# Design review: a minibinder against deoxyuridine 5'-triphosphate nucleotidohydrolase

This site on deoxyuridine 5'-triphosphate nucleotidohydrolase posed a problem of mixed chemistry. Its strands and loops set charged side chains and exposed backbone beside small hydrophobic patches, so a binder had to cover nonpolar surface while finding partners for the polar groups it took away from water.

Target sequence: MRGFELVKGYDGKLPVIANVGDGGADFYTAERVVLRPGTINNLIPTGVKAYMNDGEVLLLFARSSMAKKYGLRMSNSVAVIDKGFYNNKSNEGHITFLYDNITDKEVIIEKHTRIGQGIFMQFLPIDNIEVLSQERTGGYGSSGNK

Starting binder, a helical design of 78 residues: DGEITDEQLAALERFIAREVPDPATARALADSVRDRAERLRGEGDSSFEQLYHAFRDAAEALGRDDLTSDFRNYLHNR

In silico complex, binder last:
Amino acid sequence: MRGFELVKGYDGKLPVIANVGDGGADFYTAERVVLRPGTINNLIPTGVKAYMNDGEVLLLFARSSMAKKYGLRMSNSVAVIDKGFYNNKSNEGHITFLYDNITDKEVIIEKHTRIGQGIFMQFLPIDNIEVLSQERTGGYGSSGNK
Amino acid sequence: DGEITDEQLAALERFIAREVPDPATARALADSVRDRAERLRGEGDSSFEQLYHAFRDAAEALGRDDLTSDFRNYLHNR
């Protein structure tokens, strides 16, 4: 089973499928966000966490409107949300998006605006690889964020 | 993750004092963060997330959601 739940302490809104049959879910910002001119790694809280099955991953992407309307770029191109992120002790598995505002203008995103999208995917295991940790805490990037 | 130390709390307070121009606003935000930290430490439950919520609530009461964004980014990049 896979899906989304709300995180404590945020007025989050569950992701939605914009059109029937789409694989990607649109995420909302849980708060009004101000991105100062020329800043990178602006964190946008969603108030949402995700659960999934073994062998699955949630990939996060920008919505085209973020670039088109606001001039924003997702800082890490694609975020990878692993199964073990859910309910971690650091942040409950709270999904956040990172955006760069390399424009010379302040950008304001109102609460509950759709700011990104996510799709669940299956992945193929790697057979001959070292696994450094048997558990994961949050934080993507936690500091070690991990 | 884990308990907030006195050094970490002092660093947060210095950030607020440095980056919030209006002294009264800076004091209100710093007081909210410190009060939450002291309460939670007595209960063994302090965390940066709880301090973020304290800052956010105070900033909302002051009509300063922009400062919440600045603080959130600071916590992420520290």

All structures and binding outcomes here were computed predictions, with no experiment behind them. Each mutant was compared with the parent sequence, meaning the best design at that point, and its swaps were carried forward only where stated. Residues belong to the binder unless identified as the target's.

## 1. R72Q

R72, on helix 4, formed a salt bridge with target E31, hydrogen-bonded to the target's L43 backbone and lay against target L43 and P45. The R72Q mutant was predicted to perform far worse than the parent sequence. It could not be placed reliably on the target, probably because glutamine lacks arginine's charge and reach.

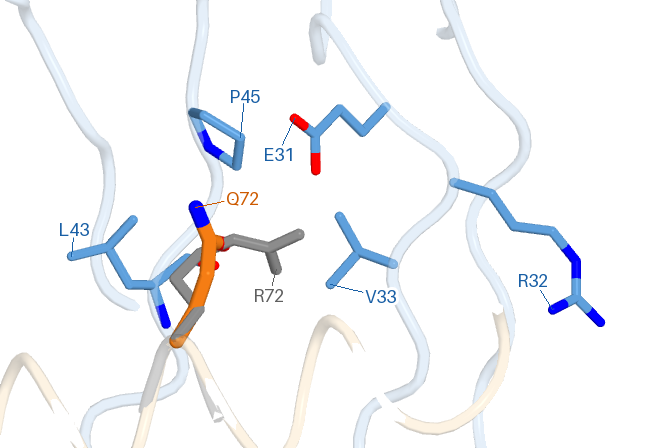
R72Q near target E31, L43 and P45, with the old side chain gray, the new one orange and target residues blue. In every panel, a dashed line is a polar contact in that particular model; the text counts only contacts that most of the models share.

## 2. D45F

D45 sat in a loop without lasting target contact. For D45F, the model expected binding to hold. The phenylalanine found no steady partner either, which may explain why so large a chemical change mattered so little.

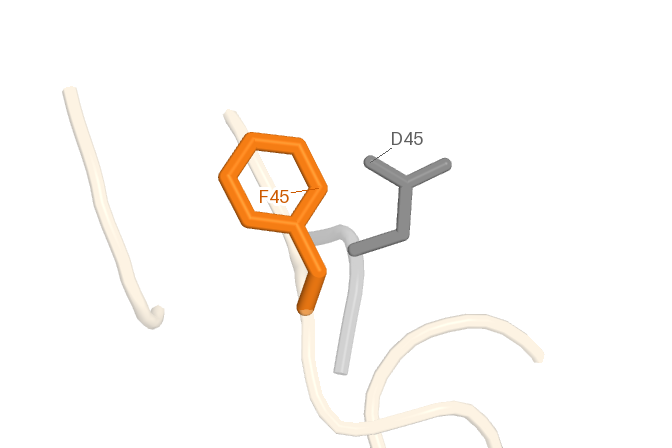
D45F, with no target residue close enough to draw.

## 3. E49M

E49, on helix 3, rested against target Y10 and hydrogen-bonded to it. Given E49M, the mutant was expected to fall short of the parent sequence in binding. Methionine kept the packing but lost the hydrogen bond, suggesting that a polar tip was useful here.

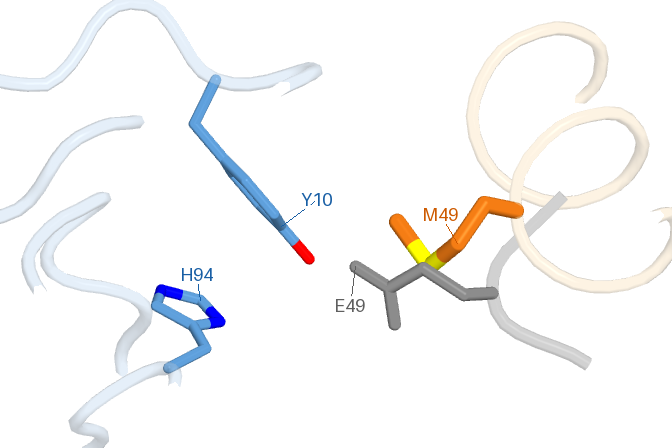
E49M with target Y10 and H94.

## 4. Y52F

Y52, on helix 3, leaned on target Y10 and hydrogen-bonded to target E31. In the prediction, Y52F performed worse than the parent sequence. F52 held no steady contact, and E49 lost its hydrogen bond to target Y10. The hydroxyl had probably anchored the ring and helped position its neighbors.

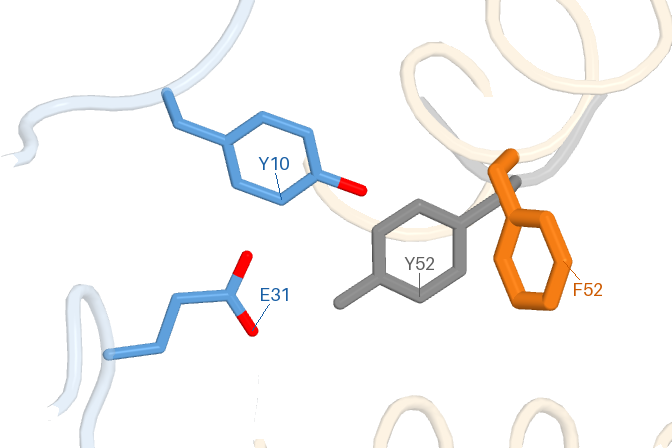
Y52F with target Y10 and E31.

## 5. H76V

H76, on helix 4, covered target L43 and L98. For H76V, the model expected binding to fall. Valine reached only target L43, although N77 gained a hydrogen bond to target N41. The short, branched side chain seemed too small to span the leucine patch.

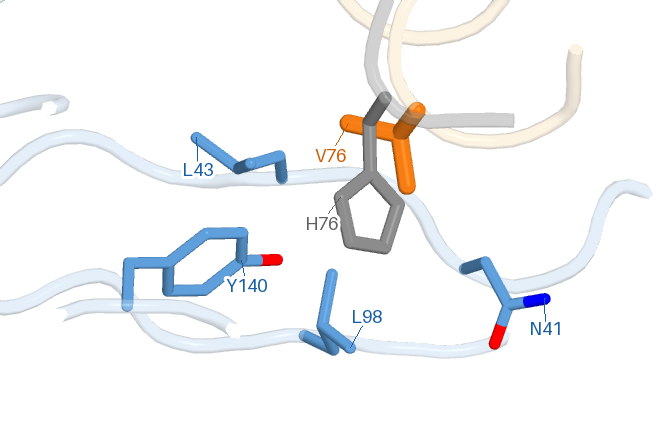
H76V with target N41, L43 and L98.

## 6. R72M

This swap put methionine in place of the arginine that engaged target E31, L43 and P45. The mutant was expected to bind far less well than the parent sequence. M72 had no stable contact, and N73 and H76 both lost their hold on target L43. New contacts from S46 to target S90 and from E49 to target N91 suggested that the binder had shifted once its charged anchor was gone.

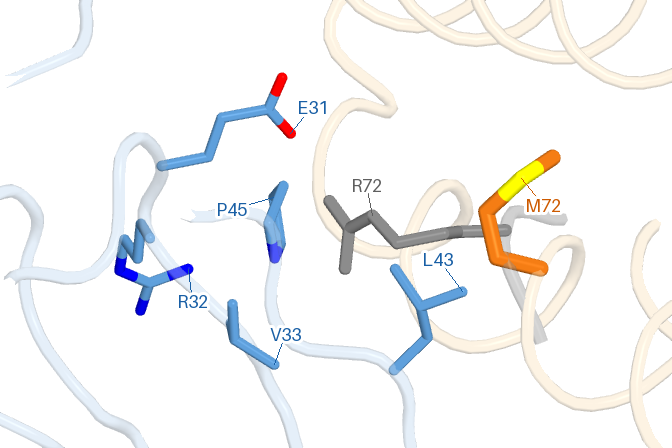
R72M with target E31, L43 and P45.

## 7. D66E and N77Q

On helix 4, D66 touched target V34 and formed a salt bridge with target R36, while N77 only grazed target N41. With both lengthened, the mutant was predicted to perform worse than the parent sequence. E66 kept the packing without the salt bridge, and Q77 had no steady partner. Neither swap could be blamed individually.

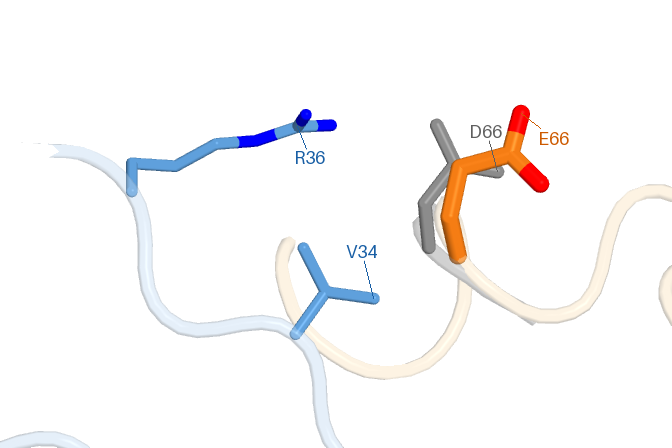
D66E with target V34 and R36.

## 8. D45F and H53L

Loop residue D45 had no regular partner, and H53, on helix 3, lay against target G9. For D45F with H53L, the model expected binding to rise, and this mutant became the parent sequence.

L53 covered target G9 and Y10, and F45 settled against target K8 and G9. N77 gained a hydrogen bond to the target's N41 backbone, while D66 lost its packing on target V34 and its salt bridge with target R36. Nonpolar side chains plausibly suited the exposed glycine and tyrosine ring of this target loop. Since D45F alone had been neutral, the gain probably required H53L, either by itself or in cooperation with F45.

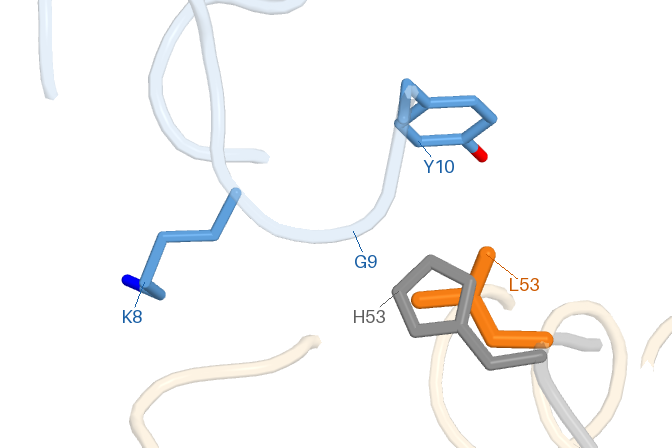
H53L with target K8, G9 and Y10.

## 9. S46A and R56K

Loop residue S46 hydrogen-bonded to the target's S90 backbone. R56, on helix 3, bonded to the target's G9 backbone and formed a salt bridge with target E31. Given both swaps, the mutant was expected to equal the parent sequence in binding.

A46 lost contact, and K56 kept the backbone bond but merely rested against target E31. S47 took over the bond to target S90, F45 moved from target K8 and G9 to target K89, and E49 met target N91. These rearrangements may have offset the losses.

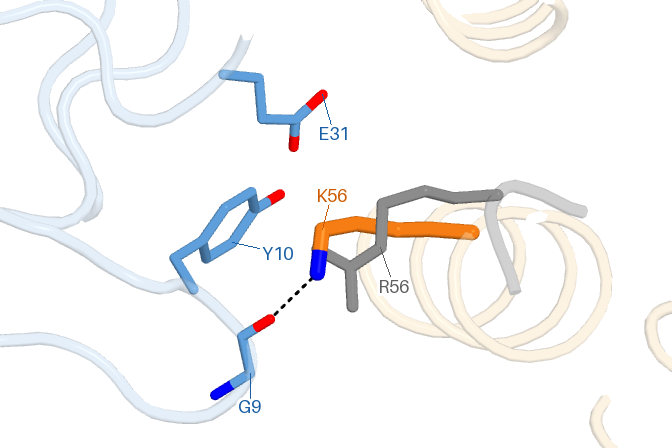
R56K with target G9, Y10 and E31.

## 10. F48L

F48, on helix 3, made no sustained target contact. The F48L mutant was predicted to perform better than the parent sequence and replaced it. L48 also stayed off the target, but E49 gained packing against target N91 and Y52 lost packing against target E31. The benefit was presumably indirect, perhaps through a change in how the helix sat.

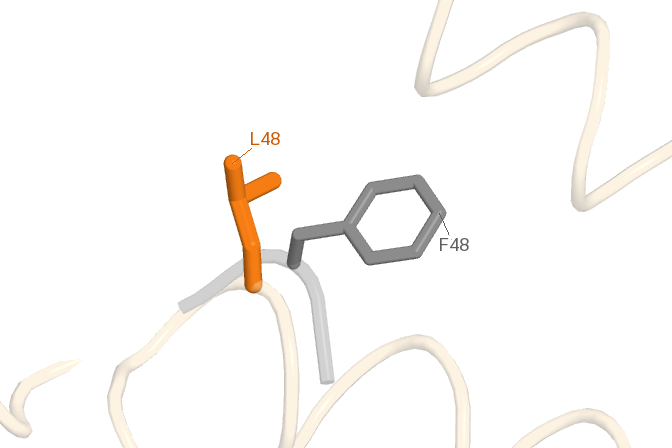
F48L, with no target residue near enough to show.

## 11. H76Q

The H76 ring lay across target L43 and L98. For H76Q, the model expected binding to weaken. Glutamine touched target L43 and hydrogen-bonded to the target's N41 backbone, but missed target L98. As with valine, an added polar contact apparently did not repay the lost coverage.

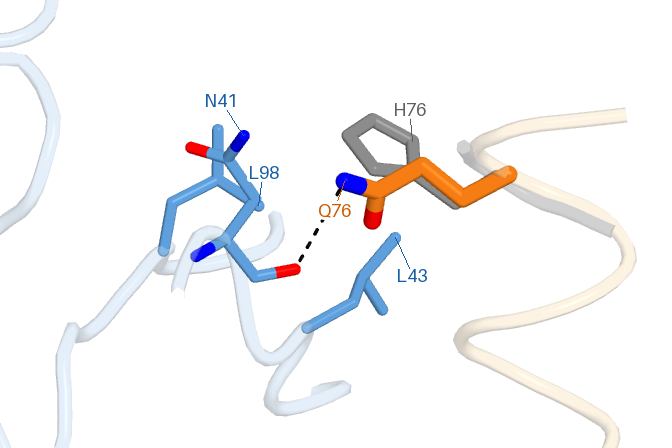
H76Q with target N41, L43 and L98.

## 12. E49M

In the current parent sequence, E49 rested against target N91. Given E49M, the mutant was expected to fall short in binding. Methionine lay against target Y10 instead, while L53 lost contact with that ring and S46 lost its packing on target S90. A hydrophobic residue here may have competed for surface that L53 already covered.

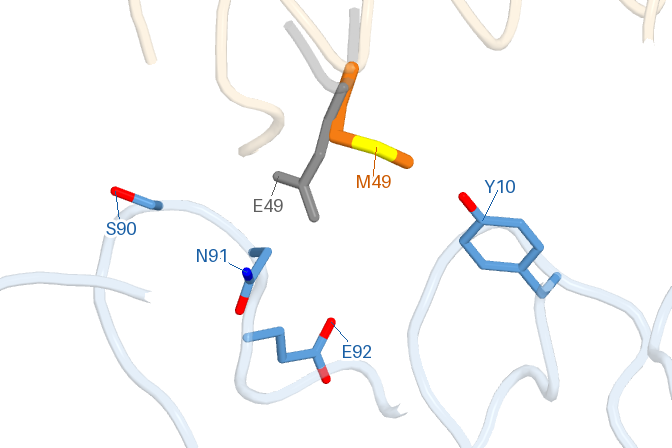
E49M with target Y10, S90, N91 and E92.

## 13. H76D

This swap put aspartate where histidine had covered target L43 and L98. In the model, the mutant performed far worse than the parent sequence. D76 only brushed target L43. A short, charged side chain is costly to bury against leucines, which could explain a steeper drop than with valine or glutamine.

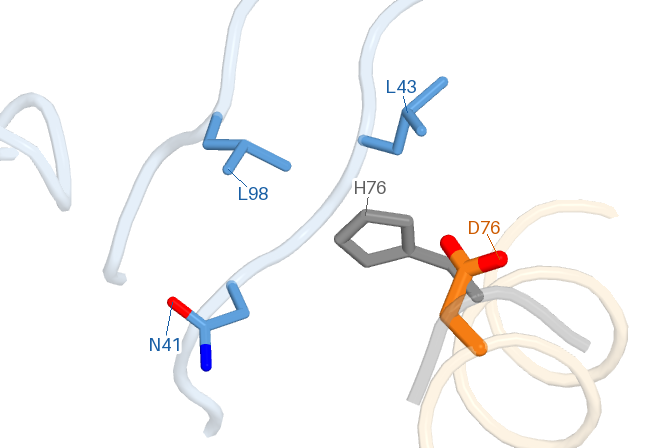
H76D with target N41, L43 and L98.

## 14. T68H

T68, on helix 4, made only glancing contact with target E31. For T68H, the model expected binding to fall. Yet H68 hydrogen-bonded to the target's R32 backbone, D65 gained a salt bridge with that residue, and Y52 and R56 closed against target E31. These added contacts did not explain the result.

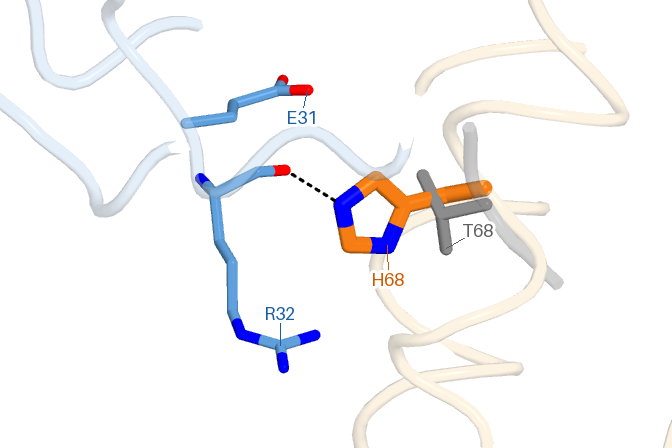
T68H with target E31 and R32.

## 15. I16L

I16, on helix 1, had no persistent target contact. Given I16L, the mutant was expected to surpass the parent sequence in binding, and the swap was kept. L16 made no new contact, so the interface offered no explanation. Better packing within the binder was one possibility.

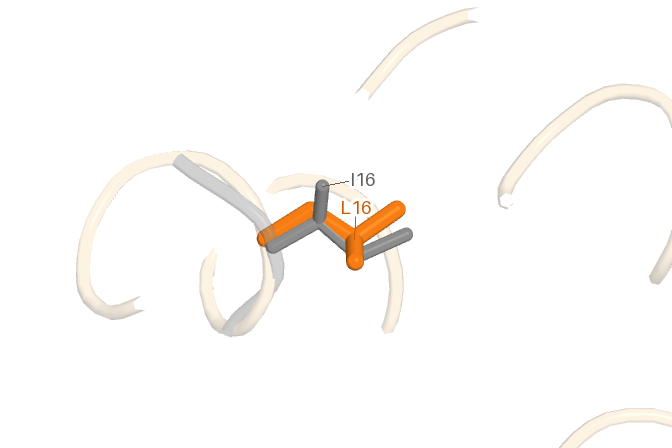
I16L, with no target residue within drawing distance.

## 16. R72Y

Tyrosine replaced the arginine that paired with target E31 and lay along target L43 and P45. The mutant was predicted to perform far worse than the parent sequence. Y72 preserved the packing, and R56 gained packing against target E31, but position 72 lost its salt bridge and backbone hydrogen bond. Those polar interactions appeared to matter more than filling the space.

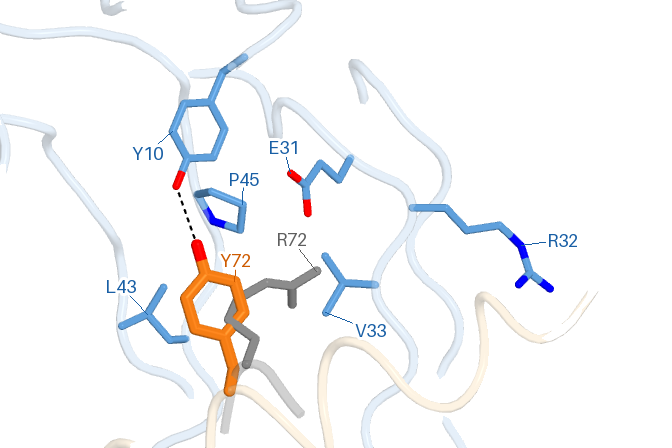
R72Y with target Y10, E31, L43 and P45.

## 17. R72L

This swap placed leucine where R72 linked target E31 to the target's L43 backbone. For R72L, the model expected binding to fall sharply. No dependable bound arrangement emerged, probably because leucine could supply neither the charge nor the hydrogen bond.

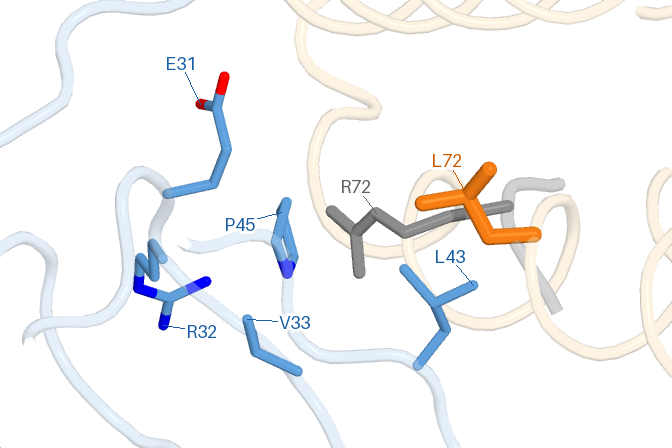
R72L with target E31, L43 and P45.

## The resulting design and what the target favored

The best design came from mutant 15 and carried I16L, D45F, F48L and H53L. It was predicted to bind far better than the start, with a confidently modelled interface.

Final sequence: DGEITDEQLAALERFLAREVPDPATARALADSVRDRAERLRGEGFSSLEQLYLAFRDAAEALGRDDLTSDFRNYLHNR

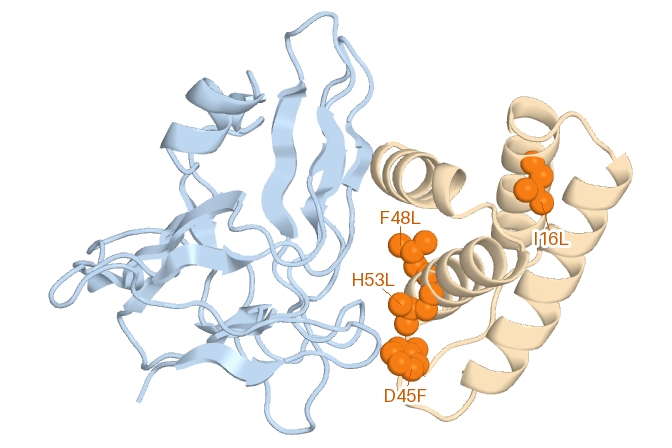
The final complex, with the target pale blue, the binder pale orange and side chains that differ from the start as orange spheres.

Above all, the predictions favored arginine at 72, joining target E31 to the target's L43 backbone. They also favored histidine at 76 across target L43 and L98, tyrosine at 52 with its hydroxyl on target E31, and glutamate over methionine at 49, despite the like charge of nearby target E92. Leucine at 53, accompanied by phenylalanine at 45, suited the target loop from K8 to Y10. Leucines at 16 and 48 helped without steady contact of their own.

The modelled interface also included bonds from S69 to the target's V34 backbone, D70 to target R36, and N73 to target N42 and the target's L43 backbone, though these positions were never varied. S46 and R56 tolerated a joint change to alanine and lysine.

The predictions weighed most heavily against uncharged replacements at 72 and aspartate at 76. They also disfavored valine or glutamine at 76, phenylalanine at 52, histidine at 68, and D66E combined with N77Q. Extra hydrogen bonds alone were a poor guide to predicted improvement.